# A minibinder against UreE, swap by swap

The binder covered a stretch of β-strands and adjoining loops on the urease accessory protein UreE, from candidate phyla bacteria. Valine, alanine and proline side chains made a hydrophobic patch there, with arginines and other polar residues around it.

The target, possibly a single domain of the protein: MGGLDPQMGGPDMAPHVVVTRQRGSVHDEELAGHERDTLVLTAEERRWGRRRVTTTGGRTLVLALPTGSTLAPGEVLHVGTDWYLVVEGAPEPVLAVAGVSRDAALRVAFEVGNRHFTLAIDGDRVLVPDDPAMDQLLTRLGVPFERLHAVFVPLGAGHRHDA

The starting minibinder, 63 residues long: PNWGALAVYTRDEIDMLASIVGFLRDDEGFSEDFIRRVMREENAVTDAQFDALMEIAEERHAQ

Predicted starting complex, target first:
């Protein structure tokens, strides 16, 4: 410990925002006049529901969500008195497959799933993690792909639709 | 623990709430009074329910 201990986040010493549940829909009227802050997270980080984080605006909060929670890009995570917090996806390395036949795209999805990787559908593209196994798979299948950074929202991540 | 106070919850809900209480106490080091306020505000947890959940969390931590 250096001279003075700067640990201001000690228990009960400063206001902490603690988020223990995900919100449902939030009406635009509720957000009117509020400052928008963001929490920018990769797909993997959006699965980490128990951690201390700092927002883009410099606010500290503690996530204490139920086990298995997944945050979604665009989700309003907290509504404060004069600000609110939105989850955003952080662009991350992916391999993008586009401009292929339906049969080729389906074959890619089957092979990716068979290897226990996740994938995303992003418009007319299939995205997979930029991982050596995925690179080798796409190369072996003879499927053209592009290496880039994009927001990765894997299928089945974060939300249930009429489940 | 006062299981009567928790009767409105399913077993899964009790497990979930107790795990959140445990995390806030054991991993983040917040005081019981602060955690009680958070659980009241975020989850409408009453004092009796909170006391029961804290006991469950303490028991699980000791295991």
């Amino acid at each position: 410990m250096g001279g003075l201990d700067p640990q201001m986040g000690g228990p009960d010493m400063a206001p902490h925002v603690v988020v223990t549940r995900q919100r449902g829909s939030v009406h635009d009227e509720e957000l009117a006049g509020h400052e928008r802050d963001t929490l920018v997270l990769t797909a993997e980080e959006r699965r980490w529901g128990r951690r201390r984080v700092t927002t883009t605006g410099g606010r500290t909060l503690v996530l204490a969500l139920p086990t298995g929670s997944t945050l979604a890009p665009g989700e309003v995570l907290h509504v404060g008195t004069d600000w609110y917090l939105v989850v955003e996806g952080a662009p991350e390395p992916v391999l993008a497959v586009a401009g292929v036949s339906r049969d080729a795209a389906l074959r890619v999805a089957f092979e990716v799933g068979n290897r226990h990787f996740t994938l995303a559908i992003d418009g007319d593209r299939v995205l997979v993690p930029d991982d050596p196994a995925m690179d080798q798979l796409l190369t072996r299948l003879g499927v053209p792909f592009e290496r880039l950074h994009a927001v990765f929202v894997p299928l089945g991540a974060g939300h249930r639709h009429d489940a | 623990p006062n299981w009567g106070a928790l009767a409105v919850y399913t077993r899964d809900e009790i497990d979930m709430l107790a795990s959140i209480v445990g995390f806030l106490r054991d991993d983040e080091g917040f005081s019981e009074d602060f955690i009680r306020r958070v659980m009241r505000e975020e989850n409408a947890v009453t004092d009796a329910q909170f006391d029961a959940l804290m006991e469950i969390a303490e028991e699980r931590h000791a295991q």

The binder met this surface with its second and third helices and the loop between them. All structures and outcomes here were computed, not measured, with each swap judged by its predicted interface. Each candidate was made from the best design at that point, called the parent, and compared with it.

## F34R

F34R was predicted to impair binding severely. In the parent, F34 of helix 3 rested against target D12 and V18, whereas the arginine only grazed these and P15. Binder F30 also lost target H16 and V62, and binder E42 lost its hydrogen bond to the target T20 backbone. A flexible, charged side chain was probably a poor cover for the valine.

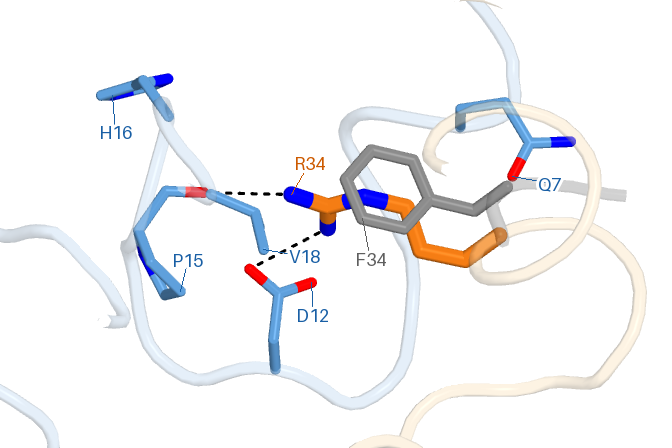
F34R with target Q7, D12, P15, H16 and V18, showing the old side chain in gray, the new one in orange and target residues in blue. Here and below, any dashes link polar atoms that lie close in one sampled model; the text follows the consensus of the predictions, so the two can differ.

## S19L+I20L

With S19L+I20L, both in helix 2, the modelled interaction became much weaker. Binder S19 had hydrogen-bonded to target R50, which leucine could only lean against. Binder I20 had touched target T20, A64 and P66, while L20 shifted to R50, A64 and L65, and binder F23 gained target V62. Either the missing hydrogen bond or the rearranged packing could have been responsible.

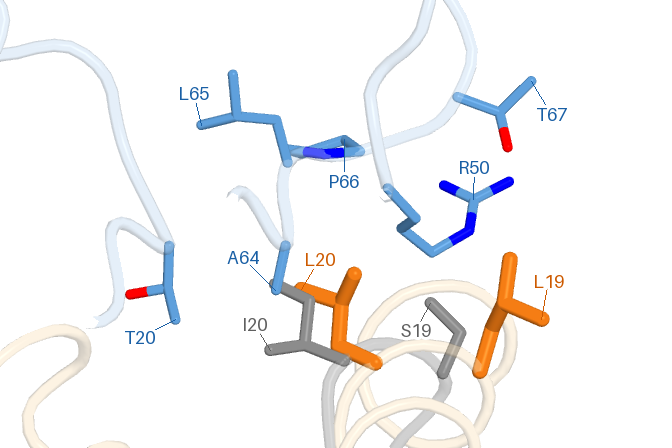
S19L+I20L with target T20, R50, A64, L65, P66 and T67.

## S19Y+S31R

The S19Y+S31R candidate was predicted to bind far worse. The parent's serines had made hydrogen bonds, S19 to target R50 and the loop residue S31 to target D12. The candidate could not be placed reliably on the target, so its contacts were unknown. Either position may have lacked room for a large side chain.

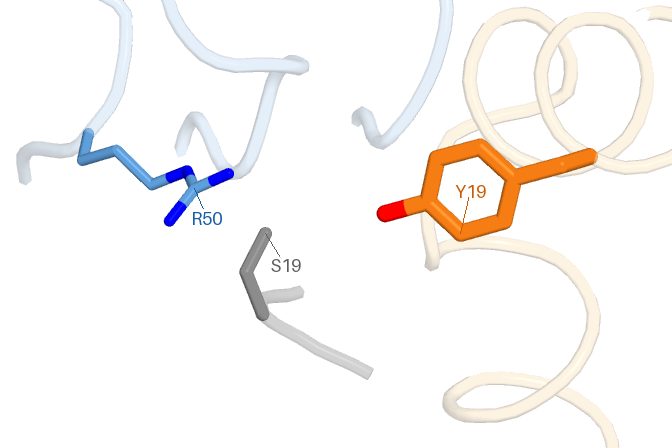
S19Y overlaid on the parent's pose, with target R50.

## E28R

E28R was predicted to be very harmful. Binder E28, in helix 2, had formed a salt bridge with target R52 and lain against V62. No dependable binding mode emerged for the candidate, but reversing the charge plausibly turned that attraction into repulsion between arginines.

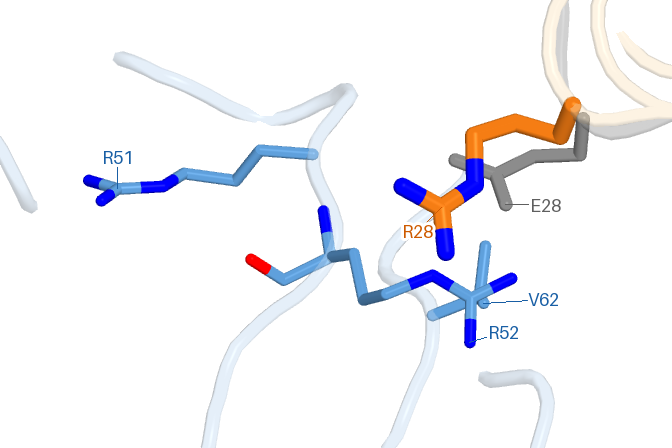
E28R laid onto the parent's pose, with target R51, R52 and V62.

## F34N+N43Y

Together, F34N+N43Y were predicted to diminish binding sharply. These helix 3 swaps removed the ring that covered target D12 and V18 and the amide that hydrogen-bonded to target T20. The binder's placement became uncertain. Losing the ring fitted the result with F34R, though the tyrosine's share could not be separated.

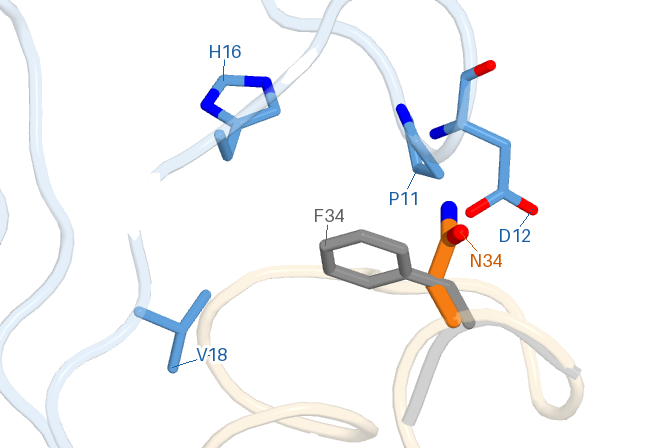
F34N superimposed on the parent's pose, with target P11, D12, H16 and V18.

## G29R+S31V

G29R+S31V greatly weakened the modelled interaction. In the binder's loop, G29 had only brushed target P11, while S31 had hydrogen-bonded to target D12. Valine has no hydroxyl for that bond, and replacing glycine may have strained the turn. Without a trustworthy model of the complex, both explanations stayed open.

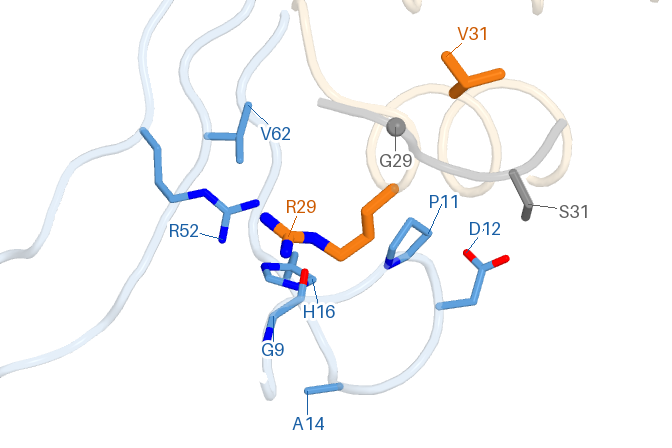
G29R+S31V on the parent's pose, with target G9, P11, D12, A14, H16, R52 and V62.

## F30V

F30V was predicted to make binding much worse. From the binder's loop, F30 had reached across target P11, H16, V18 and V62. The candidate had no well-defined position on the target. Valine is also hydrophobic, so the likely problem was that a short, branched side chain could not span the same surface as the ring.

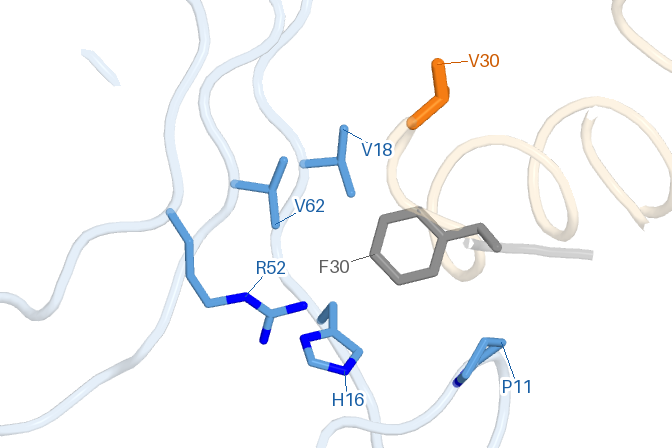
F30V overlaid on the parent's pose, with target P11, H16, V18, R52 and V62.

## M16D

M16D was predicted to improve binding. Binder M16, in helix 2, had simply rested on target P66. Aspartate kept that contact, reached target T67 and hydrogen-bonded to both its backbone and its side chain. A carboxylate can accept bonds from an exposed amide and a hydroxyl, which probably suited this target loop.

Elsewhere, binder I20 gained target L65, and binder E42 lost its packing against target T20. This candidate replaced the starting design as the parent.

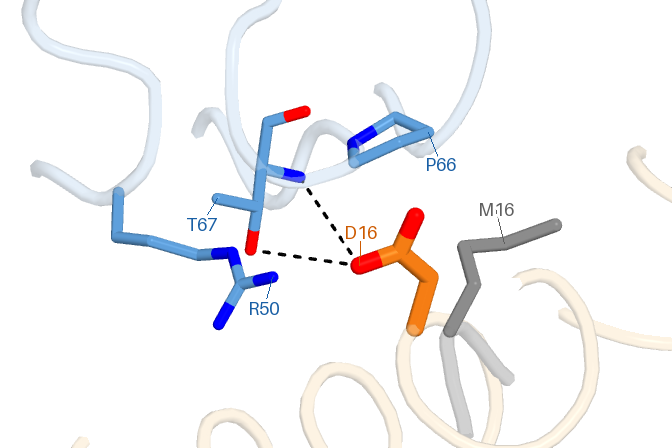
M16D with target R50, P66 and T67.

## E13Q

E13Q was predicted to be harmless, leaving binding about the same. Neither glutamate nor glutamine at this helix 2 position made lasting contact with the target, so the charge apparently mattered little. The swap was not kept.

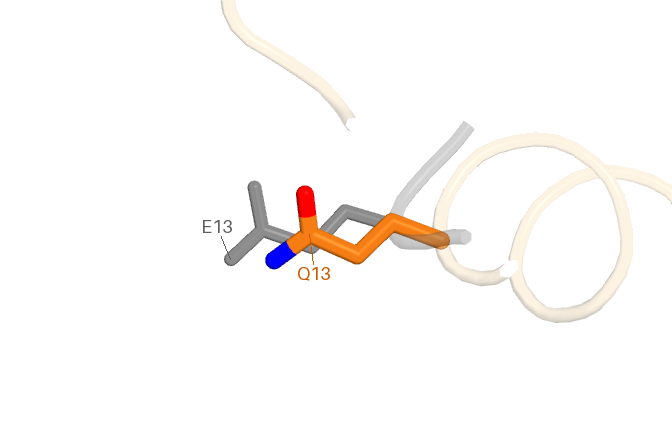
E13Q, with no target residue near enough to draw.

## N43E+A44P

For N43E+A44P, the modelled interaction was far weaker. Binder N43 had hydrogen-bonded to target T20 from the end of helix 3, while A44, in the following loop, had no stable contact. The candidate's docking was too uncertain to interpret. Glutamate may have disrupted the bond, or proline may have distorted the end of the helix.

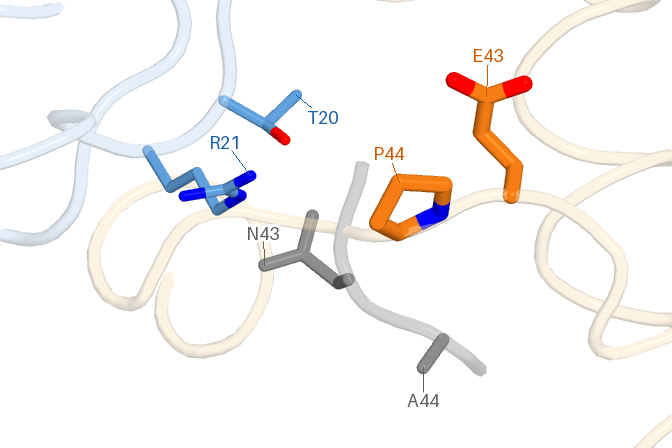
N43E+A44P laid onto the parent's pose, with target T20 and R21.

## F23Y

F23Y was predicted to boost binding. The ring at this helix 2 position lay against target R50 and A64 both before and after, and tyrosine added a hydrogen bond to the backbone of target R51. Its hydroxyl seemed to engage the strand without sacrificing the packing. Binder D16 lost its bond to the target T67 side chain, but F23Y was carried forward alongside M16D.

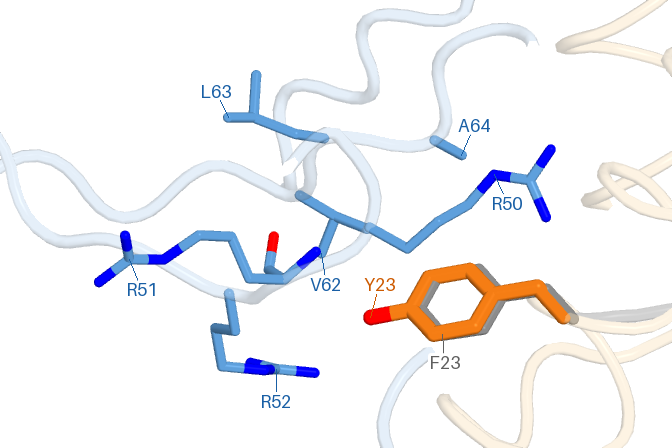
F23Y with target R50, R51, R52, V62, L63 and A64.

## D16M

The reversion D16M was predicted to impair binding heavily. In this parent, binder D16 touched target P66, hydrogen-bonded to the T67 backbone and formed a salt bridge with R160. Methionine retained only P66, and binder I20 lost target A64 and L65. This supported the idea that aspartate's polar contacts helped to seat helix 2.

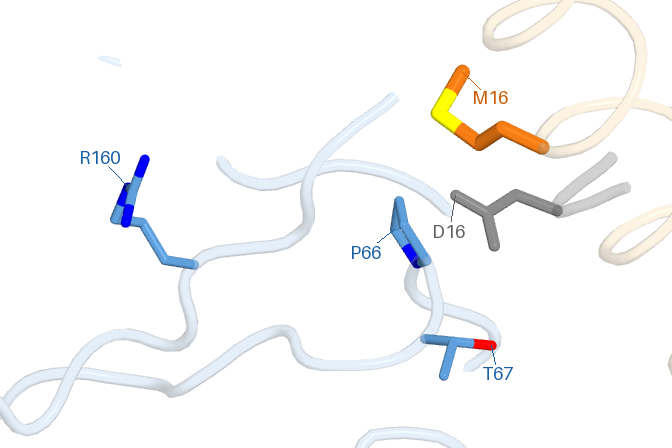
D16M with target P66, T67 and R160.

## A44G

A44G left the modelled interaction essentially unchanged. Neither residue at this binder loop position engaged the target consistently, and the parent kept its alanine. The methyl group appeared dispensable, although that did not establish whether the earlier proline had been tolerated.

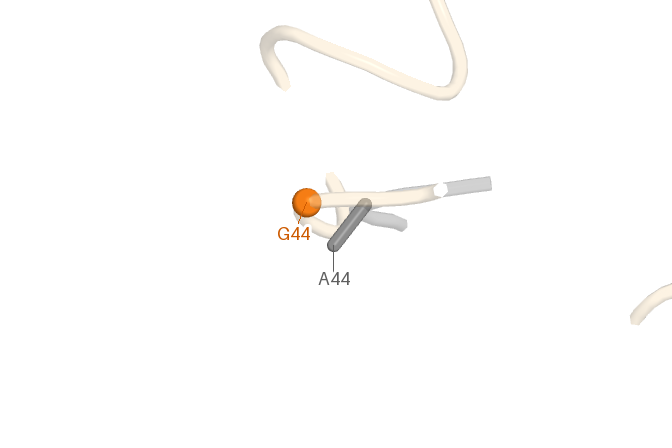
A44G, with no target residue within drawing distance.

## D16F

The D16F candidate was predicted to bind much worse. Phenylalanine could reproduce neither the aspartate's hydrogen bond to the target T67 backbone nor its salt bridge with target R160, and no reliable arrangement of the complex was found. As with methionine, hydrophobic bulk beside target P66 seemed a poor substitute for the carboxylate.

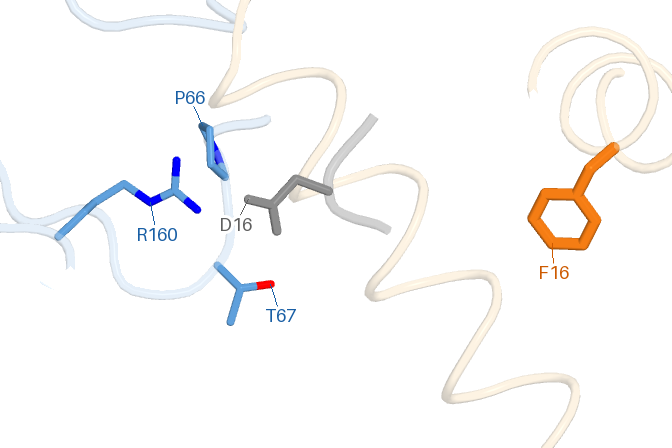
D16F superimposed on the parent's pose, with target P66, T67 and R160.

## S31D

S31D was predicted to be strongly harmful. Binder S31 had hydrogen-bonded to target D12, so the swap would have brought like charges together. Repulsion was only an inference, since the candidate's position was unresolved. Arginine and valine had also removed this hydroxyl, but here the serine was replaced on its own.

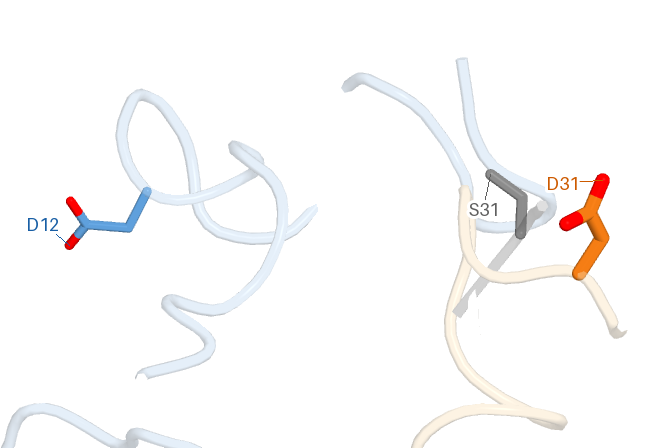
S31D with target D12.

## L24R

With L24R, binding was predicted to diminish greatly. Binder L24, in helix 2, had sat on target V18 and A64, within the hydrophobic patch. The model could not settle on a placement for the candidate. Burying a long, charged side chain against these small nonpolar residues was probably too costly.

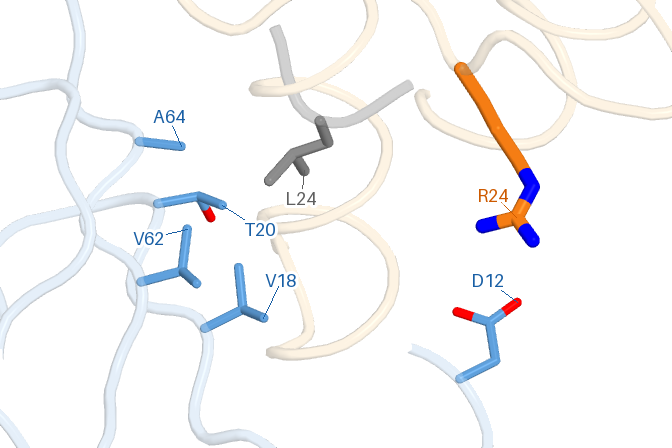
L24R on the parent's pose, with target D12, V18, T20, V62 and A64.

## I20W

I20W made the modelled interaction much weaker. Binder I20 had fitted among target T20, A64, L65 and P66, and the tryptophan version gave no credible complex. The indole was probably too large for that space. The earlier leucine result was also consistent with a need for a particular shape, though that swap had come with S19L.

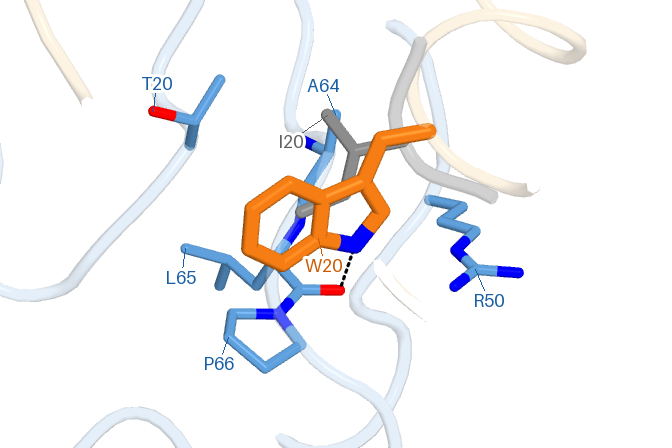
I20W overlaid on the parent's pose, with target T20, R50, A64, L65 and P66.

## R37E+E42Q

R37E+E42Q, both in helix 3, were predicted to be helpful. Binder position 37 had no persistent target contact with either residue. Binder Q42 kept the glutamate's hydrogen bonds to the backbone and side chain of target T20 and added one to the V18 backbone, while the bond from its own backbone to target R21 disappeared. Binder D16 regained its bond to the target T67 side chain, binder F34 met target M8, and binder M39 settled against target T20.

An amide can donate hydrogen bonds as well as accept them, which may have suited the target's exposed backbone. An indirect contribution from R37E could not be excluded, and both swaps were kept.

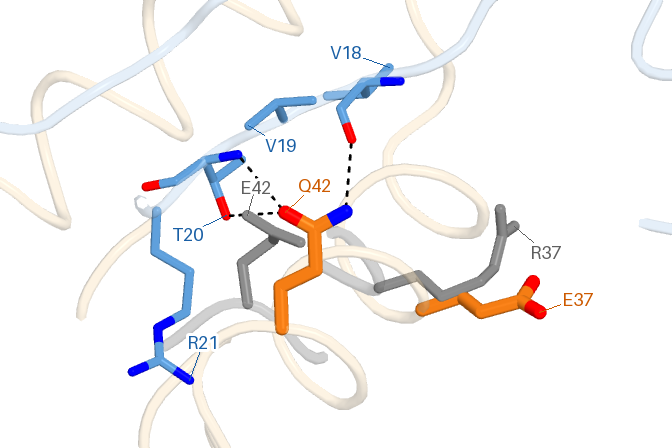
R37E+E42Q with target V18, V19, T20 and R21.

## M16D+F23Y+R37E+E42Q

The best design of the run carried M16D+F23Y+R37E+E42Q and was predicted to bind far better than the start, with a confidently modelled interface.

Its sequence: PNWGALAVYTRDEIDDLASIVGYLRDDEGFSEDFIREVMREQNAVTDAQFDALMEIAEERHAQ

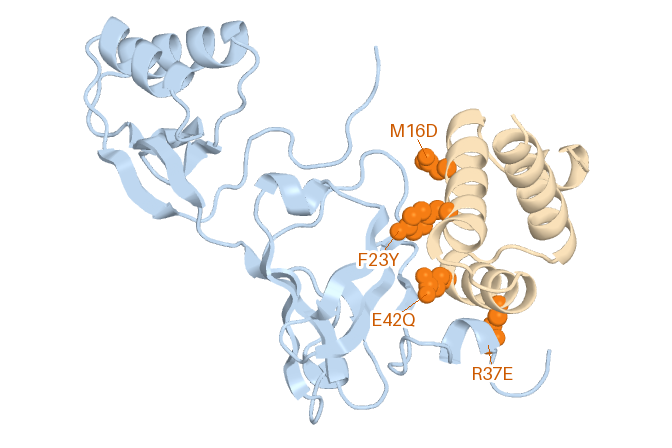
The whole final complex, with the target in pale blue, the binder in pale orange and side chains that differ from the start as orange spheres.

## What this surface wanted from a binder

The predictions favored a closely fitted hydrophobic centre over target V18, V62 and A64. On the binder, this meant medium-sized aliphatic side chains at I20 and L24, and aromatic rings at F30 and F34. Binder V38 and M39 added packing against target V18 and T20, respectively, but were never varied.

Around that centre, they favored polar groups able to reach the target's backbone: aspartate at binder position 16 for target T67, tyrosine at 23 for target R51, and glutamine at 42 for target V18 and T20, the last tested only alongside R37E. They also favored keeping an acid at binder position 28 opposite target R52 and a small hydroxyl at 31 near target D12. Binder S19 and N43 kept hydrogen bonds to target R50 and T20, though both were changed only in paired swaps. Binder positions 13 and 44 lay off the interface and tolerated glutamine and glycine, respectively.

The predictions argued against putting arginine on the hydrophobic patch, shrinking binder F30, enlarging binder I20 to tryptophan, making binder position 16 hydrophobic, or facing target R52 or D12 with a like charge.